# Mutational review of a minibinder against a Thalassolituus DUF1643 domain-containing protein

Target, the DUF1643 domain-containing protein: MVACSAAPSLELLSPERGGAGIQRVPSTLSGRADACVYIVNLPADSASLGIVGYTPQLSELIEDAMPLVWHLLARQSLSEQLPIYLFYVNPRDQIGTNAARLLQLLQLMSGKAQIWVPVSTSHSAILHSLRLILPEAVRLDLNHSSLLYVGDNANRKPMKAMAEACGMPFCFHALY

Starting binder: QSREEVVEALAELFRRRGIPVDLERVGPDNPNVYEIELKLPNRIRIYIIFPDSMPALSELVFRFPRRR

Predicted complex (target, then binder):
């Protein structure tokens, strides 16, 4: 088994390496695909903005996740980059609502290759949402899709078990 | 309206990290899909898909697959 490689380097977004550490990929000149990152299921109401729309925890979560996304993109061949889905599980939504939307994403991923990264300000919301759809998810063809869980080490084992039940390679990165 | 405010807040998060960005709405027809383009040497496009755009998710991903 080739799990996700060793813990990702966060050089891409460090203050000394933010814009300077990221390689340039001309989107139109080489015929190579641009890297595509999808941020899915963010709250869309105005109360989610400014002072309230992104709580400090949500902003920190995205800031912590994006360097890992850059690391994944940097490790991929420019001609073979996989789509990366950052799926926000909003703990203020009903768990069934988050679960249904997550299932929609996994159904889209069925039979295809990509990386998905569930994120939330509530680590248990991720676990519970995935657990709720697990009976349907195990019926999908997800063996070419990798799950990168960025979160609490306490949830690592049950998240890994569910990823493996669906046939997905699993990677874990602890938030500090 | 509020979708645009969320996208701008996210873009500002990148700007605070020293990454210049461009914003645009991808499709004039709909659904409302927003693109944040990070102006880096390896140009990175981030697509923002809100909950009300989830029913069209397959169409959105189909339009932006890996190019070969």
């Amino acid at each position: 088994m080739v799990a996700c490689s060793a813990a990702p380097s966060l050089e891409l977004l460090s203050p000394e390496r933010g814009g300077a550490g990221i390689q340039r990929v001309p989107s139109t000149l080489s015929g190579r695909a641009d890297a595509c990152v999808y941020i899915v299921n963010l709250p869309a109401d105005s109360a989610s903005l400014g002072i309230v729309g992104y709580t400090p925890q949500l902003s920190e979560l995205i800031e912590d996740a994006m360097p890992l996304v850059w690391h994944l993109l940097a490790r991929q061949s420019l001609s073979e980059q996989l789509p990366i889905y950052l799926f926000y599980v909003n703990p203020r939504d009903q768990i069934g609502t988050n679960a249904a939307r997550l299932l929609q994403l996994l159904q889209l991923m069925s039979g295809k290759a990509q990386i998905w990264v569930p994120v939330s300000t509530s680590h248990s919301a991720i676990l519970h949402s995935l657990r709720l759809i697990l009976p349907e998810a195990v019926r999908l063809d997800l063996n070419h899709s990798s799950l990168l869980y960025v979160g609490d080490n306490a949830n690592r084992k049950p998240m890994k078990a569910m990823a493996e039940a669906c046939g997905m390679p699993f990677c874990f990165h602890a938030l500090y | 309206q509020s979708r645009e405010e969320v996208v701008e807040a996210l873009a500002e998060l990148f700007r605070r990290r020293g990454i210049p960005v461009d914003l645009e709405r991808v499709g004039p027809d709909n659904p409302n899909v927003y693109e944040i383009e990070l102006k880096l040497p390896n140009r990175i496009r981030i697509y923002i898909i809100f909950p009300d755009s989830m029913p069209a998710l397959s169409e959105l991903v189909f339009r932006f697959p890996r190019r070969r």

All structures and binding changes described here came from computational prediction, and none was measured in the lab.

1. The binder mutant E5->Q, L10->V, F14->K, L40->Y showed reduced predicted binding compared with the starting design, which remained the incumbent. L10 had packed against target I62, and F14 against target M66 and W70. Neither the shorter valine nor the charged lysine kept a steady contact. Losing this hydrophobic packing probably outweighed the hydrogen bonds Q5 gained to the backbone of target P43 and A44. Position 40 had no steady contact either way.

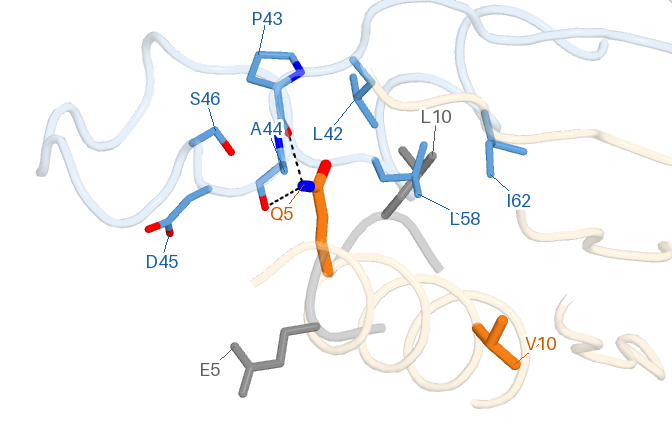
E5->Q and L10->V near target P43, A44, L58 and I62, with old side chains in gray, new ones in orange and target residues in blue. Here and below, any dashes link polar atoms that lie close in one sampled model; the text follows the consensus of the predictions, so the two can differ.

2. Relative to the incumbent, S2->A, V6->G, L38->M and R67->H together were predicted to disfavor complex formation, and were dropped. Alanine lacked the hydroxyl with which S2 had bonded to the backbone of target A44. Glycine gave up most of V6's packing on target A44 and L49, and may also have loosened the first helix. M38 still lay against target W70, and position 67 made no steady contact.

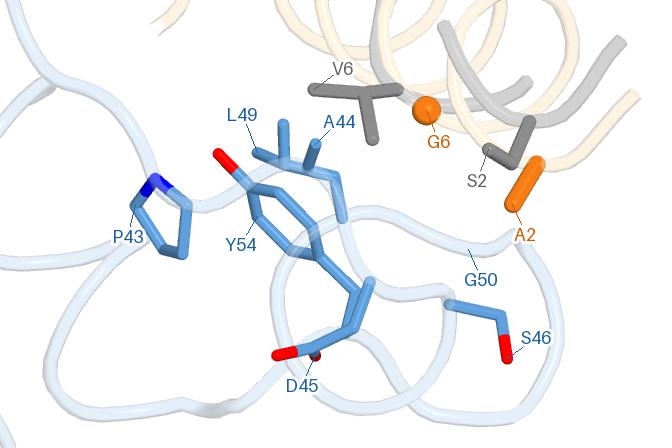
V6->G and S2->A near target A44, D45 and L49.

3. The E24->G mutant was predicted to bind better and became the incumbent. E24 had no steady contact, and glycine only grazed target T28 and L29. The pose shifted, however: binder R25 formed backbone hydrogen bonds with target T28 and binder E35 bonded to target S27, while salt bridges to target E63 and D34 were lost. Removing the side chain may have let the binder's first strand approach this target loop.

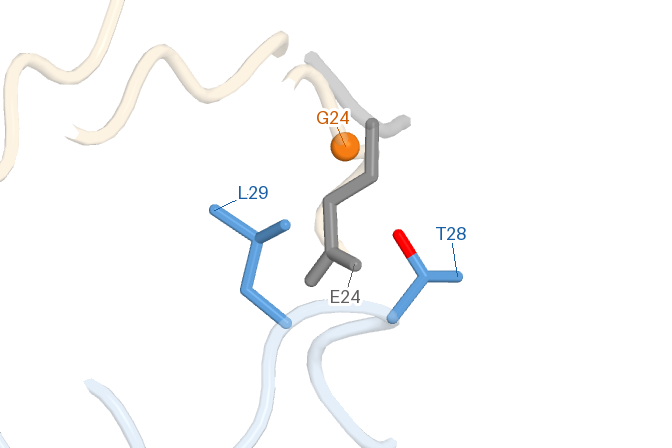
E24->G beside target T28 and L29, with the old binder laid onto the new pose.

4. The R3->K, I49->P, R66->K mutant showed weaker predicted binding and was set aside. I49, in the binder's third strand, had formed backbone hydrogen bonds with target I39 and N41. Proline, which has no amide hydrogen and fits poorly in a sheet, lost these and kept only its packing on target V40. This was the likeliest cause, since K3 still touched target A44 and position 66 had no steady contact.

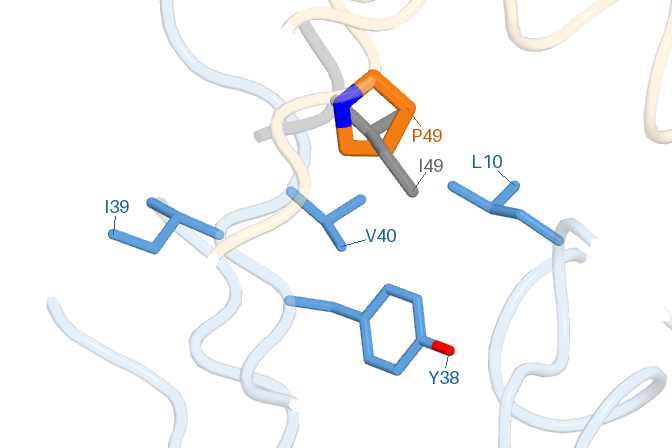
I49->P against target Y38, I39 and V40.

5. Combining V26->G, F50->V, S58->Y and E59->T was predicted to disfavor the complex strongly, so the incumbent stayed. No reliable pose emerged. Of the original residues, only F50 had made substantial contact, covering target L42, P43 and A44. Valine may have been too small for that patch, but the other mutations could not be excluded.

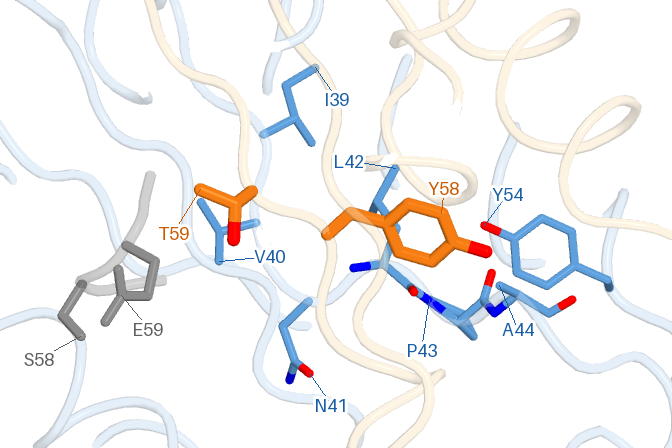
E59->T and S58->Y, with the mutant laid onto the earlier pose and target I39 through A44 and Y54 drawn.

6. The V6->I, Y47->F, L60->V mutant bound about as well in the prediction and was not adopted. F47 preserved the tyrosine's packing on target C36 and Y38 and its backbone bonds to target V37 and I39, suggesting that the hydroxyl was dispensable. I6 packed on target A44, S46 and L49, while V60 had no steady contact. The bonds to target S27 and T28 disappeared as the pose shifted, perhaps offsetting any gain.

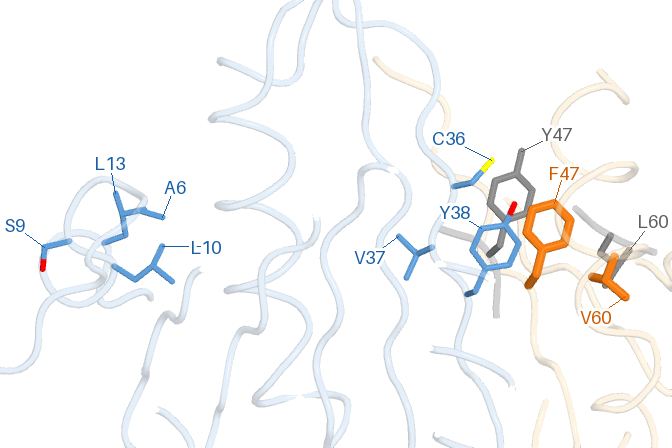
Y47->F and L60->V near target L13, C36, V37 and Y38.

7. The I48->V, I49->V, P51->A, P65->E mutant showed improved predicted binding and replaced the incumbent. Unlike proline at 49, valine kept the backbone bonds to target I39 and N41. A51 gave up packing on target R101 but formed a backbone hydrogen bond with target L42, plausibly extending the strand pairing. Binder M54 gained contacts with target N41 and F87, while V48 and E65 only brushed the target. No mutation was tested alone, so none could be credited.

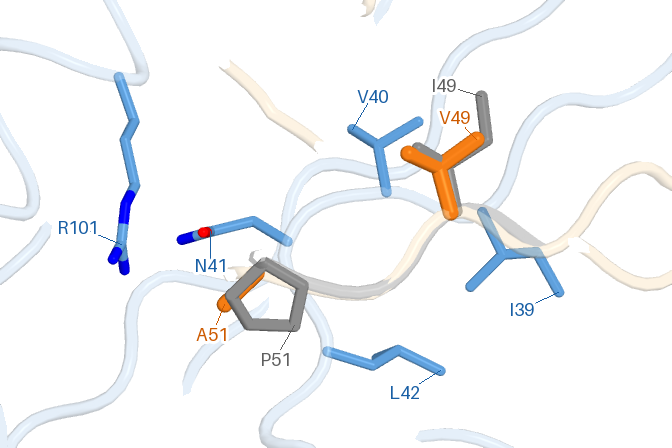
I49->V and P51->A near target I39, V40, N41, L42 and R101, with the old binder laid onto the new pose.

8. Relative to the incumbent, R43->F seemed to leave predicted complex formation unaffected, and arginine was retained. In its loop, R43 had hydrogen-bonded to the backbone of target S30, R32, D34 and A35, whereas phenylalanine made only glancing contact. The shifted pose added contacts elsewhere, including binder L10 with target L58. Either these compensated or the arginine's bonds contributed little.

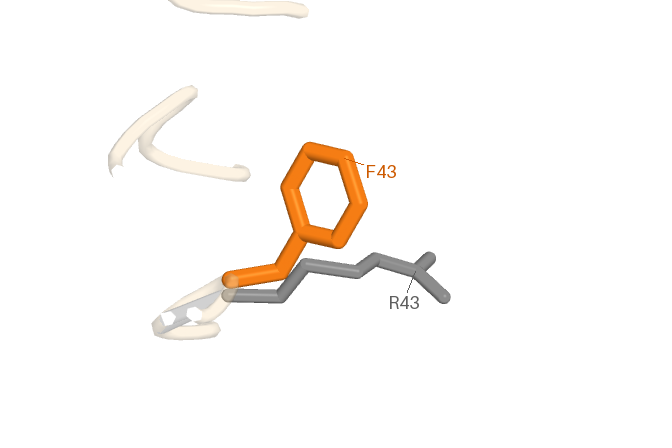
R43->F, with the old binder laid onto the new pose and no target residue close enough to draw.

9. The E35->L, R45->L, I46->A mutant was predicted to bind far worse and was discarded. The prediction gave no dependable pose. E35 and R45 had bonded to the backbone of target L29 and G31, respectively, which a leucine side chain cannot do, and I46 had packed on target I39. Changing two neighbors in the pairing strand may have undermined it, though the individual effects were unresolved.

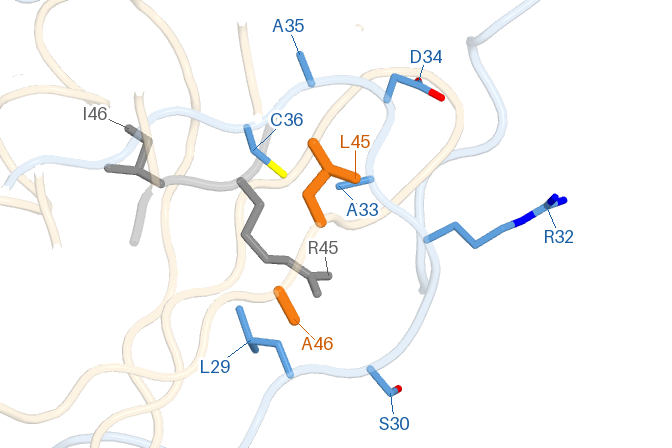
R45->L and I46->A near target L29, S30 and R32 through C36, with the mutant laid onto the earlier pose.

10. The V26->I, K39->F, R43->K, Y47->P mutant showed reduced predicted binding and was not kept. P47 still packed on target C36 and Y38 but lost the backbone bond to target V37, again suggesting that proline interrupted the pairing. K43 lost the arginine's hydrogen bonds, although mutant 8 had tolerated that. Neither I26 nor F39 made steady contact.

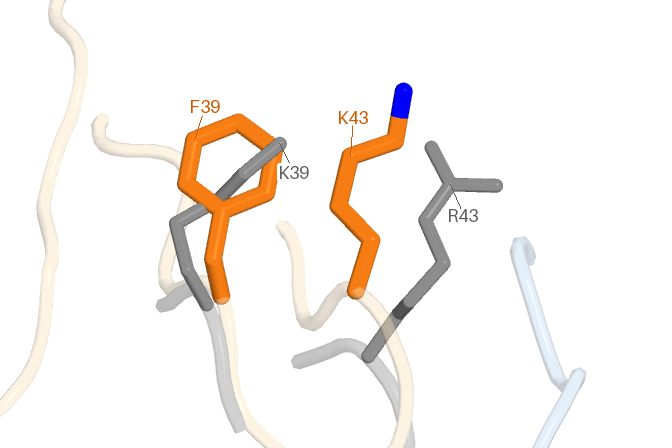
R43->K and K39->F, with the old binder laid onto the new pose and no target residue within drawing range.

11. Together, R43->P, V48->I and L57->I were predicted to disfavor binding, leaving the incumbent in place. P43 lost the loop's hydrogen bonds and, unlike phenylalanine, would also have constrained the backbone leading into the pairing strand. On the second helix, I57 exchanged target L108 for V40, and binder M54 and V61 lost target F87 and Y38, respectively. Either disturbance could have mattered; position 48 remained marginal.

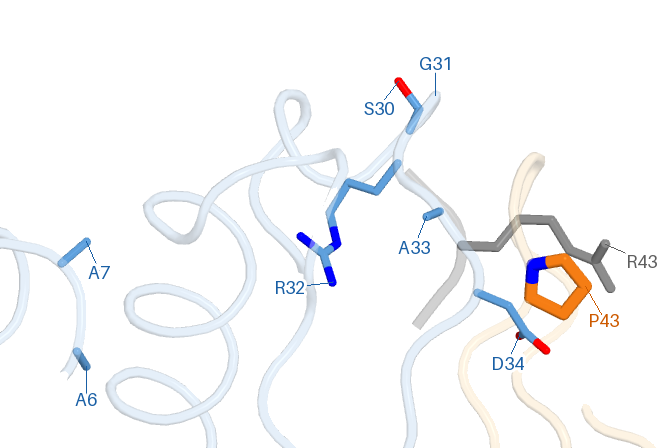
R43->P beside the target loop from S30 to D34.

12. The L13->I, R25->D, Y47->K, A51->P mutant bound far worse in the prediction and was rejected. P51 lost the backbone bond to target L42, D25 lost one to target P26, and binder M54 left target N41 and F87. Yet I13 still packed on target I62 and E63, and K47 kept the tyrosine's contacts. Since earlier incumbents had carried P51, the contacts did not fully explain so large a drop.

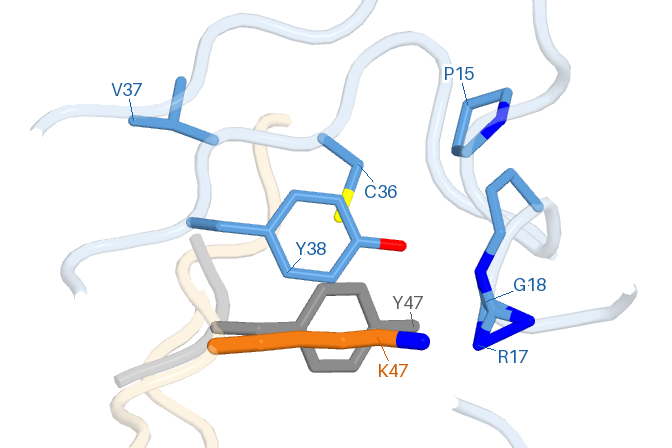
Y47->K against target C36, V37 and Y38.

13. The L23->Y mutant showed essentially unchanged predicted binding and was not carried forward. In the binder's first strand, leucine had only skimmed target V25, P26 and L29, and tyrosine found no steady partner. The position appeared to contribute little to the interface.

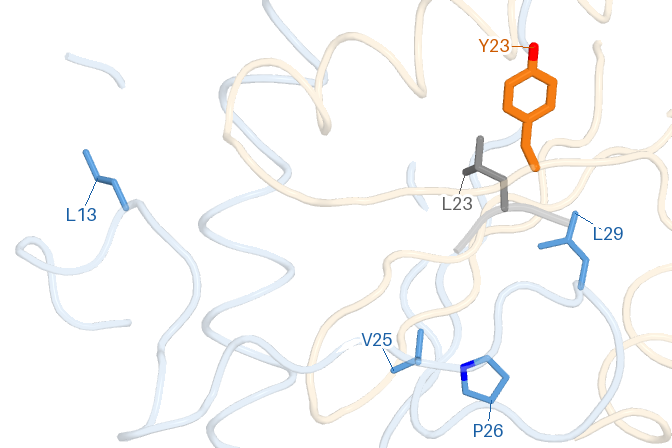
L23->Y near target L13, V25, P26 and L29.

14. Relative to the incumbent, E4->R, L23->K, F50->K and A51->R were predicted to disfavor the complex sharply, and were dropped. The binder took a different pose in which none of the four held a steady contact. F50's packing on target L42 and A44 vanished, as did A51's bond to target L42 and E4's contact with target V25. A positive charge probably suited the nonpolar patch at 50 poorly, though it was not tested alone.

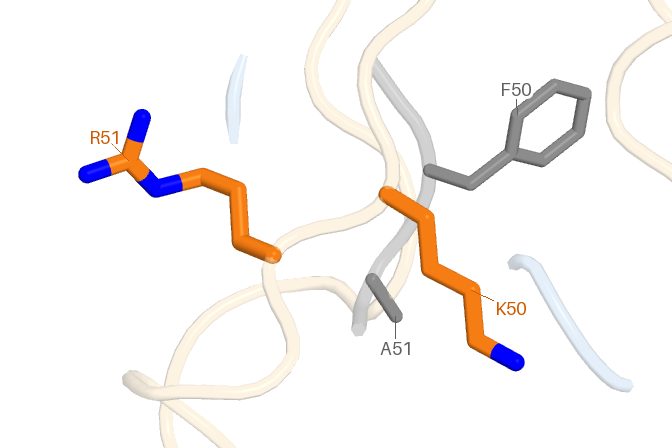
F50->K and A51->R, with the old binder laid onto the new pose and no target residue near enough to show.

15. The E35->S, N42->R, Y47->V mutant was predicted to bind better and became the incumbent. N42 had hardly reached target D34. The longer arginine packed on target D34 and L78 and hydrogen-bonded to target Q81 and the backbone of target L73. V47, a good strand former, kept the bonds to target V37 and I39 and the packing on target Y38, while S35 relinquished target L29. R42 offered the most visible explanation, but was not isolated.

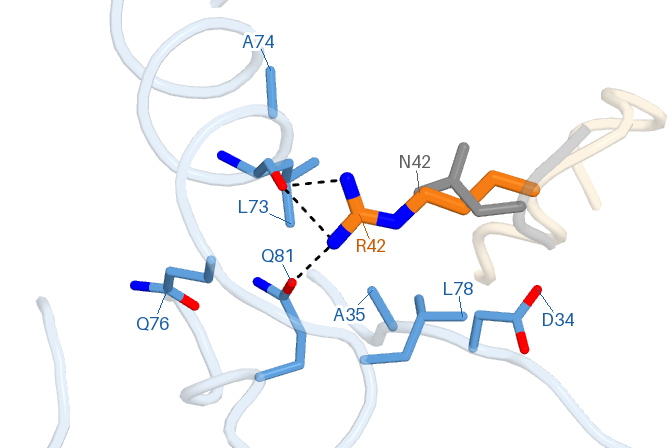
N42->R among target D34, L73, L78 and Q81.

16. The L23->M, R42->K, M54->E, L57->V mutant showed greatly reduced predicted binding and was discarded. M54 had packed among target V40, N41, F87 and R101, whereas glutamate barely reached R101, probably because a charge was unwelcome in that partly hydrophobic site. The shorter V57 lost target L108. K42 kept the bond to target L73 but lost target L78 and Q81. M23 had no steady contact, and the other losses may have added up.

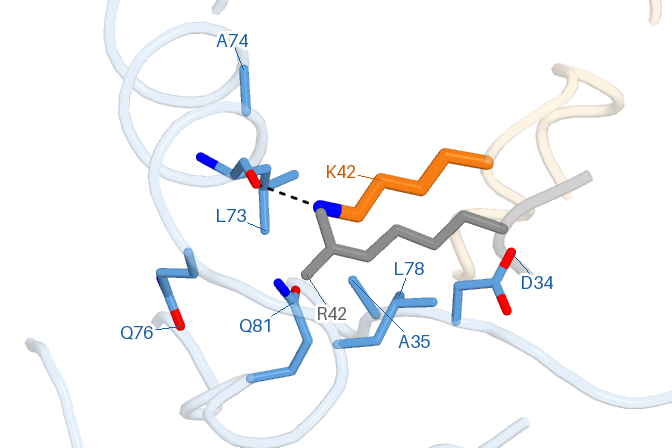
R42->K near target D34, L73, L78 and Q81.

17. On its own, E5->Q seemed to leave predicted complex formation unaffected, and the incumbent stood. Both residues only grazed target T55 from the first helix, and the bonds Q5 had made in mutant 1 did not recur. This supported the view that the other mutations had caused that earlier decline.

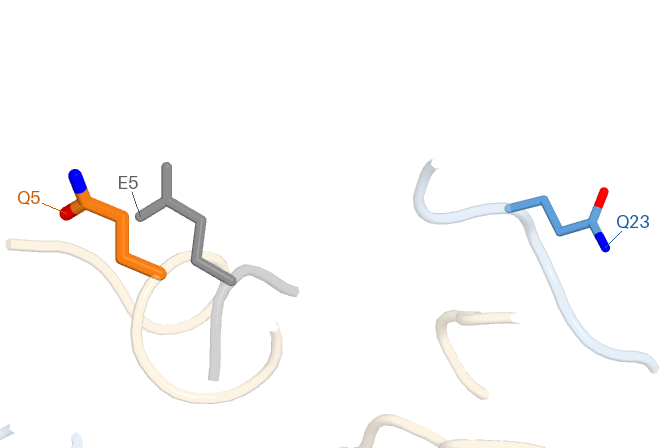
E5->Q with target Q23.

18. The M54->I mutant was predicted to bind worse and was not adopted. Isoleucine kept target V40, N41 and R101 and added target Q104, but lost target F87. The pose shifted, and binder E65 lost its hydrogen bond to target Y38. Hydrophobicity alone was apparently insufficient here; methionine's longer, unbranched chain probably fitted the site better.

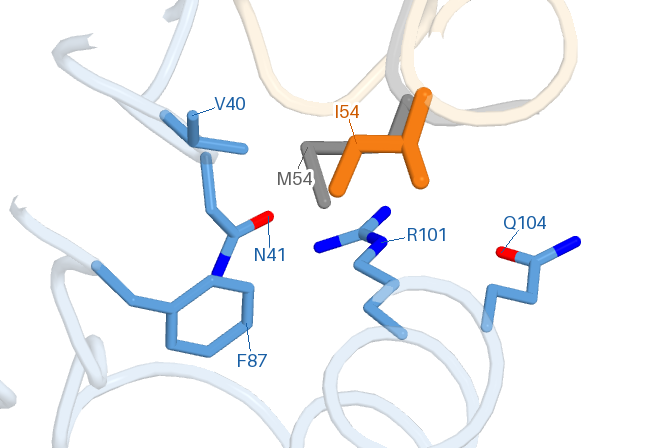
M54->I among target V40, N41, F87, R101 and Q104.

The best design was mutant 15, which carried E24->G, E35->S, N42->R, Y47->V, I48->V, I49->V, P51->A and P65->E. It had a confidently modeled interface and was predicted to bind far better than the starting design.

Final binder: QSREEVVEALAELFRRRGIPVDLGRVGPDNPNVYSIELKLPRRIRIVVVFADSMPALSELVFRFERRR

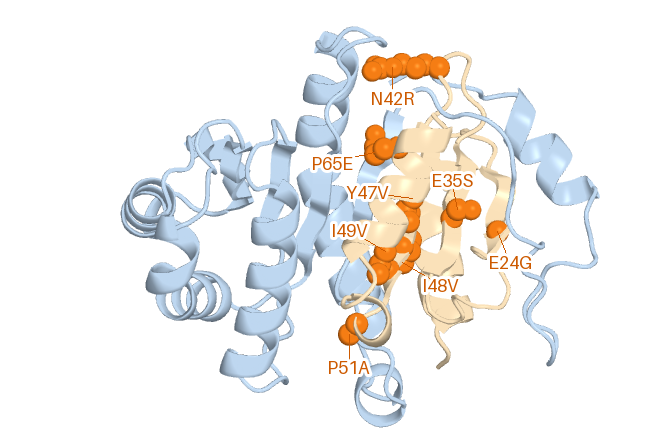
The whole final complex, with the target in pale blue, the binder in pale orange and side chains that differ from the start as orange spheres.

The predictions favored a binder whose residues 43 to 51 paired, backbone to backbone, with target D34 through L42. Valine served at 47 and 49, and alanine at 51 allowed a further backbone bond. Every mutant introducing proline into this stretch fared worse, although each carried other mutations.

Around that strand, the favored designs kept hydrophobic side chains: binder L10 and L13 on target I62; F14, L38 and I44 on target W70; I46 on target I39; F50 on target L42 and A44; and L57 and V61 on target L108. Methionine at 54, reaching target F87, had direct support from a single mutation, as did glycine at 24. Arginine at 42, reaching target L78 and Q81, was part of the best combination, while positions 5 and 23 and the side chain at 43 each tolerated a substitution. The predictions argued against breaking the strand pairing, shrinking the hydrophobic contacts, or placing charges at 14, 50 or 54, though these warnings rested mostly on combined mutations.